# A nanobody against a bacterial deaminase domain

The starting design is a 113-residue nanobody (VHH) that sits across a helix and neighbouring strands of a bacterial CMP/dCMP-type deaminase domain-containing protein.

Target sequence: MDQFKSDLYYMRLAKETGKLSYCKRLQVGAIIVKDGNIVAYGFNGNLPGLTNTCEDISGDTLPTVMHAEANAIAKAARSTISIDGATLYVTQSPCFECSKFIIMSGIKRVVYGEEYRISEPIDILRQCGVEVVKWRENGEPDA

Starting nanobody: QVQLVESGGGLVQPGRSLRLSCAASGYTLSDNPVAWYRQAPGKQRELVASILQESLLIYADSVKGRFTISRDNGKNTVYLQMNSLKPEDTAVYYCNVIIDDYWGQGTQVTVSS

In silico complex, binder last:
């Protein structure tokens, strides 16, 4: 299987799931893939049963908002398919907290989008044996 | 040349149903993710429903339980069944091939008394 074509396919699907997000600041999508099947997906959003609002009146993210990665991992826990050894596709680089869930769930490969913040979550993923790929849709080298 | 043609829109009363079709030429829809979007006047285009895999269907919260996306591979066509239509469903509806980012011309749906 061509890894580039597979990553293009699933990254575009992850972007699609992010479009379900009602958050105003950023719409993030995530997809967990194992053996060519999507096991779970998630987007950044509030907990089930709460209003579809991500920001308080000051514009700060509510503490009940799930990151897309954590949402997808939590939904995968309801699946009959283990995500041990799976690949996570996410449209934004994982934060430090989500990286802990990624490692502990047994995900072995993360492909993340162009958004940049801090590198420490990426470094810890790699230290813990997770392959990390920064996705560029056209495949161009570092710019 | 890839073409996506939406059809089945129209003017209907609240509570009624419509079925939209998206027929493709120059592109095979089977096994390819397809989405329906809509754009109301003065608003941004929003996702309505997607088929990501045959058993993985995604719906916006505002249409869950009322709309159903489906596909007929023999006719190279994707459908959107819209039941219990509301005035807020009024929009131009677009078909989109997610991976290759092709769009149709849109079909108008108007729900009013």
């Amino acid at each position: 299987m061509d890894q580039f074509k597979s990553d293009l396919y699933y990254m575009r699907l992850a972007k699609e799931t992010g479009k379900l997000s009602y958050c105003k600041r950023l719409q993030v999508g995530a997809i967990i893939v194992k053996d060519g099947n999507i096991v779970a997906y998630g987007f950044n959003g509030n907990l089930p049963g709460l209003t579809n609002t991500c920001e308080d009146i000051s514009g700060d993210t509510l503490p009940t908002v799930m990151h897309a990665e954590a949402n997808a991992i939590a939904k995968a826990a309801r699946s009959t398919i283990s995500i041990d050894g799976a690949t996570l596709y996410v449209t934004q680089s994982p934060c430090f907290e989500c990286s802990k869930f990624i490692i502990m769930s047994g995900i072995k490969r993360v492909v993340y989008g162009e958004e940049y913040r801090i590198s420490e979550p990426i470094d810890i993923l790699r230290q813990c044996g997770v392959e990390v790929v920064k996705w560029r849709e056209n495949g161009e080298p570092d710019a | 040349q890839v073409q996506l043609v939406e059809s089945g829109g129209g003017l209907v009363q609240p509570g009624r149903s419509l079925r939209l079709s998206c027929a493709a030429s120059g592109y095979t829809l089977s096994d390819n993710p397809v989405a329906w979007y809509r754009q109301a006047p003065g608003k941004q285009r929003e996702l309505v429903a997607s088929i990501l895999q045959e058993s993985l269907l995604i719906y916006a919260d505002s249409v869950k339980g009322r709309f159903t996306i489906s596909r007929d591979n023999g006719k190279n066509t994707v459908y959107l069944q819209m039941n219990s239509l509301k005035p807020e469903d009024t929009a131009v509806y677009y078909c989109n091939v997610i991976i290759d980012d092709y769009w149709g011309q849109g079909t108008q749906v108007t729900v009013s008394s």

Numbering runs sequentially along each chain, without an antibody scheme, and residues belong to the nanobody unless marked as the target's. All structures and binding effects here are model predictions, and experiments might disagree.

Along the helix, P33 of CDR1 and I99 of CDR3 cover target Y9 and L13, while Y37, L47, S50 and I98 surround target E16. In CDR2, Q53, L56 and I58 span target I38, Y41 and L20. Each mutant is compared with the template, the best design so far.

## CDR1 and CDR3 along the helix

Binding-wise, the D31A mutant is predicted to be greatly improved. Both aspartate and alanine at this CDR1 position only graze target Y9, so the contacts do not explain the gain. Removing a charge from the rim may help. A31 joins the template.

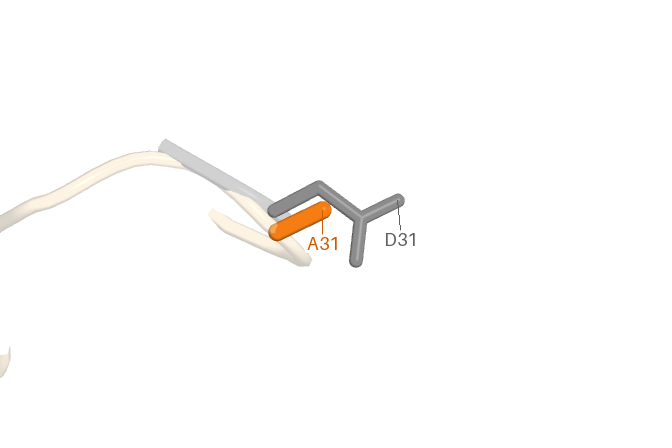
D31A, with no target residue near enough to draw; close-ups show old side chains in gray, new ones in orange and target residues in blue. The close-ups each come from a single predicted structure, whose polar contacts are dashed; only those that persist from model to model count as bonds in the text.

I98V with I99V is modelled as far weaker than the template. I98 rests against target E16, while I99 lies on target Y9 and L13 and hydrogen-bonds through its backbone to target R12. The mutant cannot be placed reliably, so its contacts are unknown. Valine keeps the branching but is a carbon shorter, suggesting that reach matters at one or both sites.

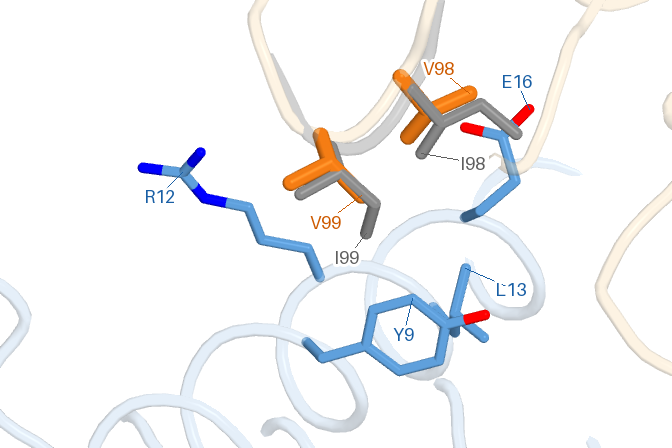
I98V and I99V laid onto the template's pose, with target Y9, R12, L13 and E16.

I98M with I99G gives a much worse predicted binder. No dependable binding mode emerges. Glycine removes the side chain that covers target Y9 and L13, and methionine puts a more flexible chain beside target E16. Either could unsettle CDR3.

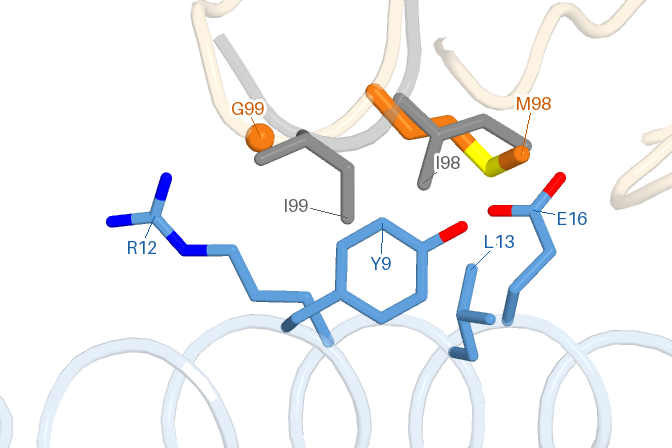
I98M and I99G laid onto the template's pose, with target Y9, R12, L13 and E16.

## CDR2 and the CDR3 edge

Predicted binding of the I58M, D100W mutant is severely impaired. In the template, I58 nestles against target T17, L20 and Y41, where helix meets strand, and D100 just brushes target R12. With the mutant's placement uncertain, the cause could be lost branching at 58, a bulky ring at 100, or both.

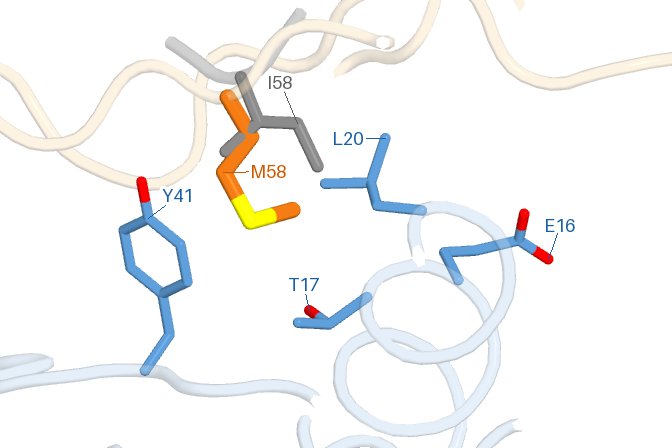
I58M with target E16, T17, L20 and Y41.

Against the template, Y59F with I99Y is computed to be far weaker. Y59, which loses only a hydroxyl, hardly reaches target L20, whereas I99 fits against target Y9 and L13. Crowding by the new tyrosine is plausible, but there is no trustworthy complex, and the substitutions are not separated.

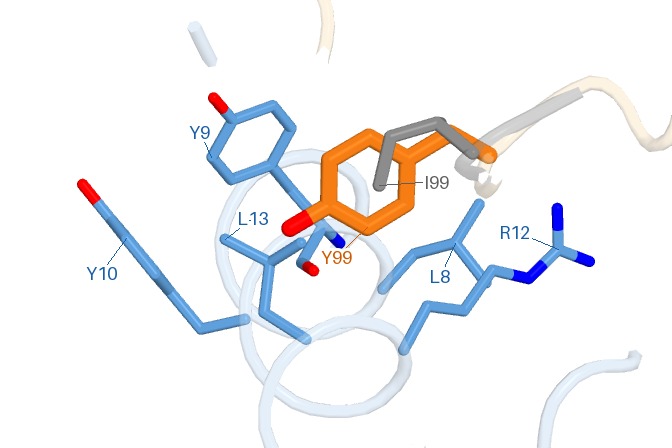
I99Y laid onto the template's pose, with target L8, Y9, Y10, R12 and L13.

S55N with I58L gives a better predicted binder. Neither serine nor asparagine at 55 holds a consistent contact, and L58 meets target T17, L20 and Y41 as isoleucine does. Leucine branches farther from the backbone and may suit this largely nonpolar patch, although N55 could act through loop shape. Both are carried forward.

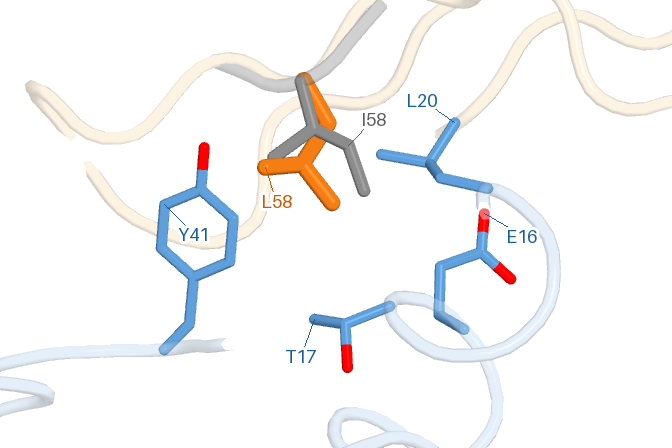
I58L with target E16, T17, L20 and Y41.

Binding-wise, the Y59R, D100I mutant is essentially unchanged in the prediction. Old and new side chains alike only skim the target, 59 at its L20 and 100 at its R12. Elsewhere, Y37 and L58 gain contact with target E16, while Y37 loses its hydrogen bond and packing with target K19. These shifts may offset one another, and the template stays.

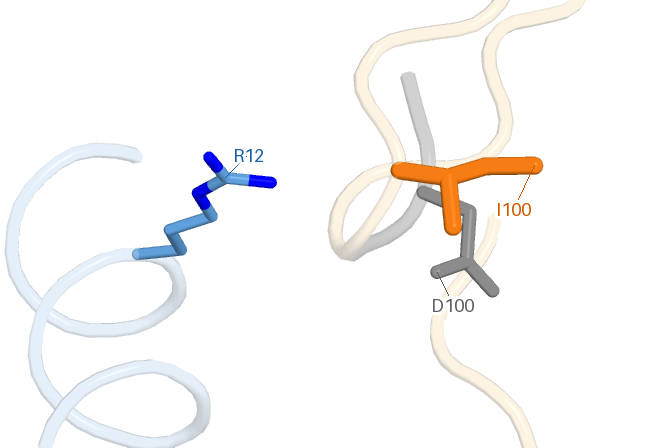
D100I with target R12.

L56V with D100E is modelled as stronger than the template. The smaller valine still lies against target I38 and Y41, while E100 gives up aspartate's faint contact with target R12. Meanwhile, L52 gains contact with target L13 and I38, and Q53 hydrogen-bonds to the backbone of target G36. CDR2 may be settling more closely, though neither substitution can take sole credit. Both enter the template.

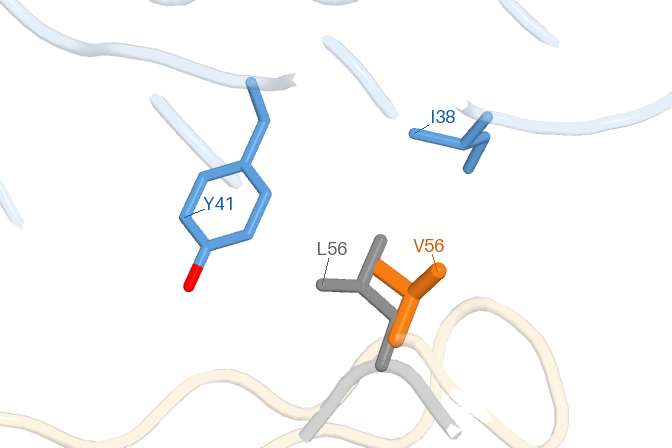
L56V with target I38 and Y41.

## CDR2 between helix and strand

L58G gives a worse predicted binder. Leucine contacts target E16, T17, L20 and Y41, whereas glycine scarcely reaches the last two. S50 also loses its hydrogen bond to target E16, and contacts lapse between L52 and target E16 and between Y37 and target K19. D61 gains packing against target Y22 and N52, apparently too little to compensate. This single substitution suggests that the side chain at 58 also helps seat its neighbours.

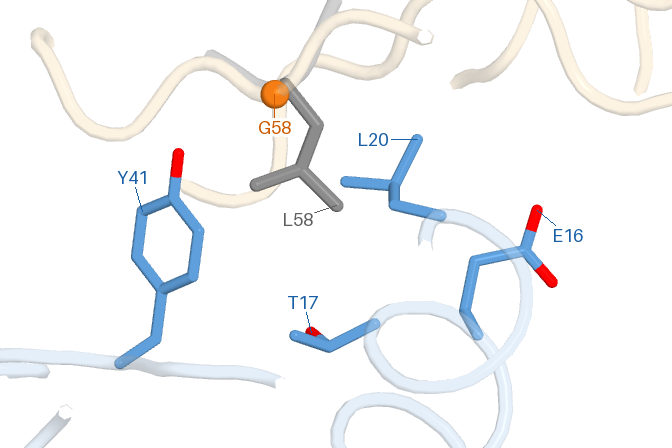
L58G with target E16, T17, L20 and Y41.

Predicted binding of the Y59V mutant is about unchanged. Valine, like tyrosine, only grazes target L20, and Y37 gains contact with target E16. The ring at 59 seems dispensable, but the template keeps it.

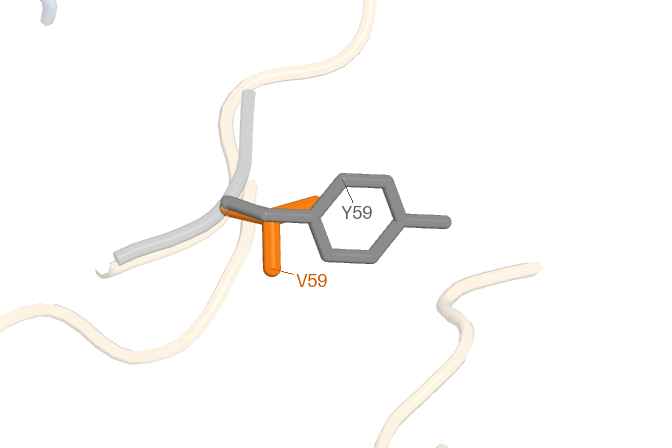
Y59V, with no target residue close enough to draw.

Compared with the template, L57D with L58F is expected to be far weaker. L57 hydrogen-bonds through its backbone to target Y41, and L58 occupies the adjoining patch. The mutant has no reliable placement. Phenylalanine may be too large for that space, or aspartate may disturb the backbone at 57.

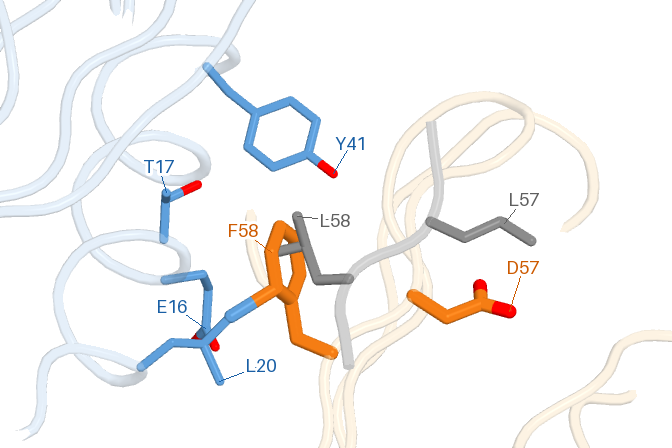
L57D and L58F with target E16, T17, L20 and Y41.

## Around target E16 and out to the rim

S50G with I98A gives a much worse predicted binder. Both original residues touch target E16, and S50 hydrogen-bonds to it. The mutant's contacts are unresolved, but losing a hydroxyl and much of a nonpolar side chain could leave that glutamate poorly accommodated.

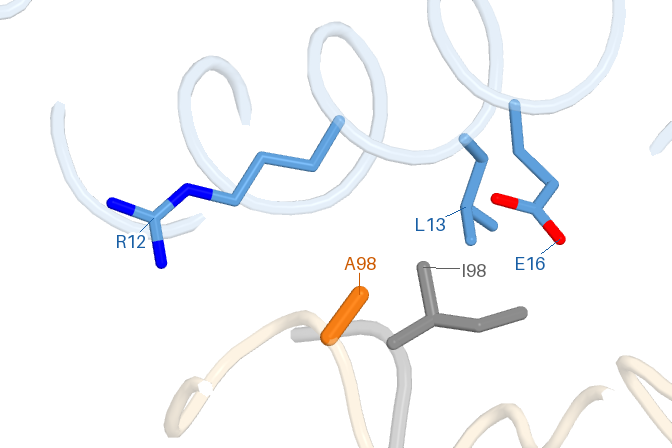
I98A laid onto the template's pose, with target R12, L13 and E16.

Binding-wise, the L52S, L58E mutant is predicted to be severely impaired. L52 bridges target L13, E16 and I38, and L58 also borders target E16. No convincing complex emerges. Both substitutions remove nonpolar surface, and the new glutamate may additionally repel the target's.

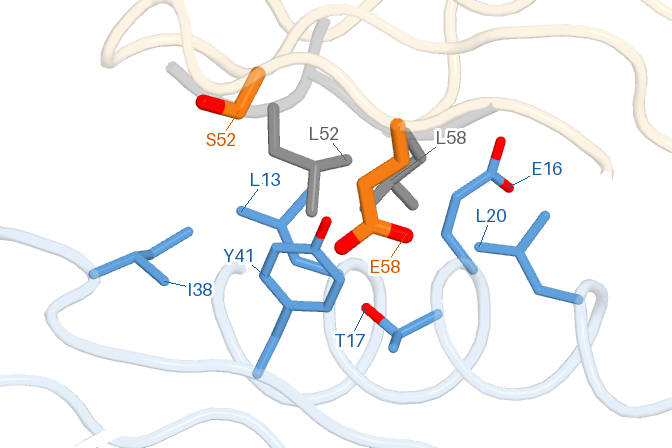
L52S and L58E laid onto the template's pose, with target L13, E16, T17, L20, I38 and Y41.

L57F is computed to be roughly equivalent to the template. The hydrogen bond to target Y41 persists, and because it uses the backbone of 57, the larger side chain probably matters little. L57 is retained.

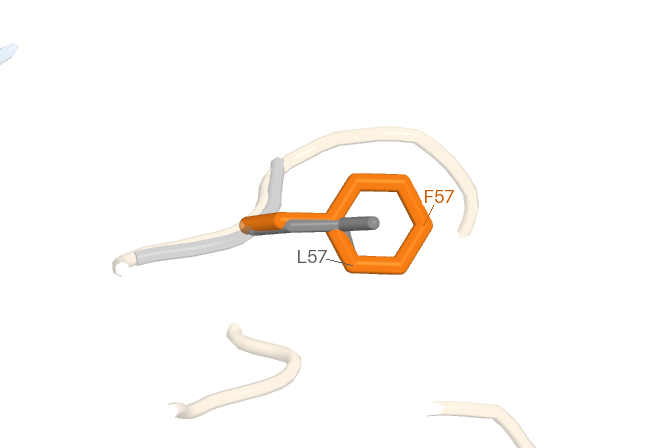
L57F, with no target residue close enough to draw.

P33I with I98H gives a much worse predicted binder. P33 lies against target Y9 and L13, and I98 against target E16, but where their replacements sit is uncertain. Losing proline's rigidity or introducing a polar ring at 98 could each spoil the fit along the helix.

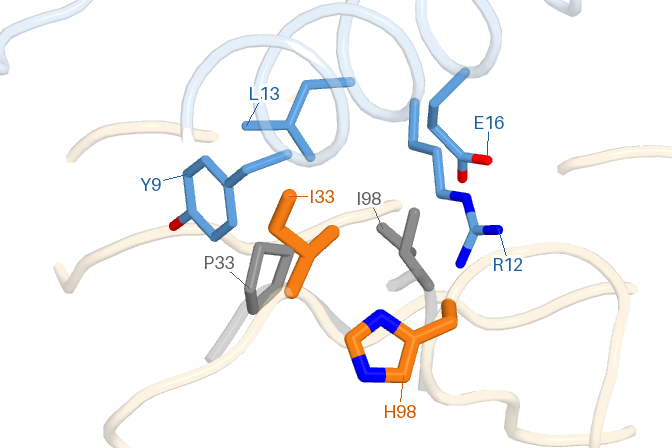
P33I and I98H laid onto the template's pose, with target Y9, R12, L13 and E16.

Predicted binding with Y59R alone is essentially unchanged. Arginine brushes target L20 as lightly as tyrosine does, and Y37 again gains contact with target E16. This fits a peripheral role for 59, and the substitution is not kept.

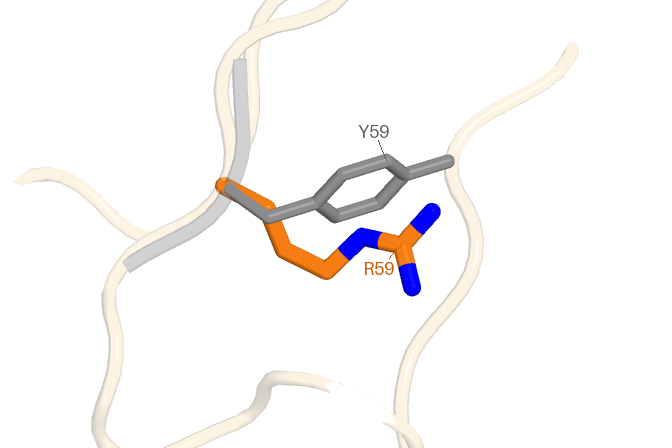
Y59R, with no target residue close enough to draw.

## The whole interface

The best design carries D31A, S55N, L56V, I58L and D100E. It is predicted to bind far better than the start, with a confidently modelled interface.

Final nanobody: QVQLVESGGGLVQPGRSLRLSCAASGYTLSANPVAWYRQAPGKQRELVASILQENVLLYADSVKGRFTISRDNGKNTVYLQMNSLKPEDTAVYYCNVIIEDYWGQGTQVTVSS

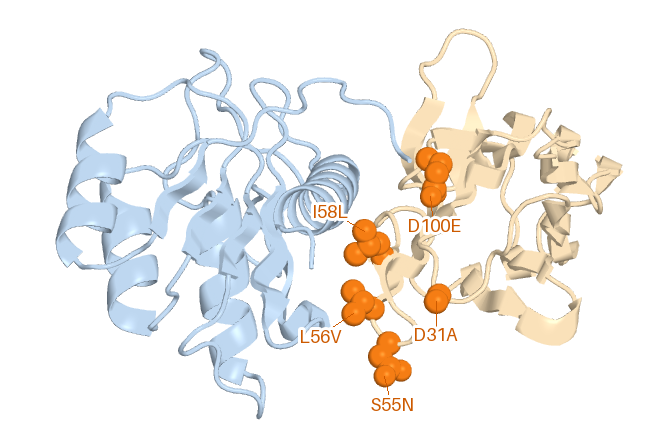
The final complex, with the target pale blue, the nanobody pale orange and side chains that differ from the start as orange spheres.

The predictions favor medium-sized aliphatic side chains where the target's helix meets its strands: L52 over target L13 and I38, V56 over target I38 and Y41, and L58 among target T17, L20 and Y41. Along the helix, they favor keeping P33, L47, I98 and I99. Polar partners complete the interface: Y37 and S50 for target E16, Y37 for target K19, Q53 for the backbone of target G36 and I38, and D61 for target N52. The backbones of 57 and 99 bond to target Y41 and R12, respectively.

At the rim, alanine is favored over aspartate at 31, while 59 tolerates valine or arginine and 57 tolerates phenylalanine. The predictions argue against removing the side chain at 58. With less certainty, since these substitutions come only in pairs, they also discourage methionine, phenylalanine or glutamate at 58, shrinking 50 or 52, and replacing either isoleucine at 98 and 99.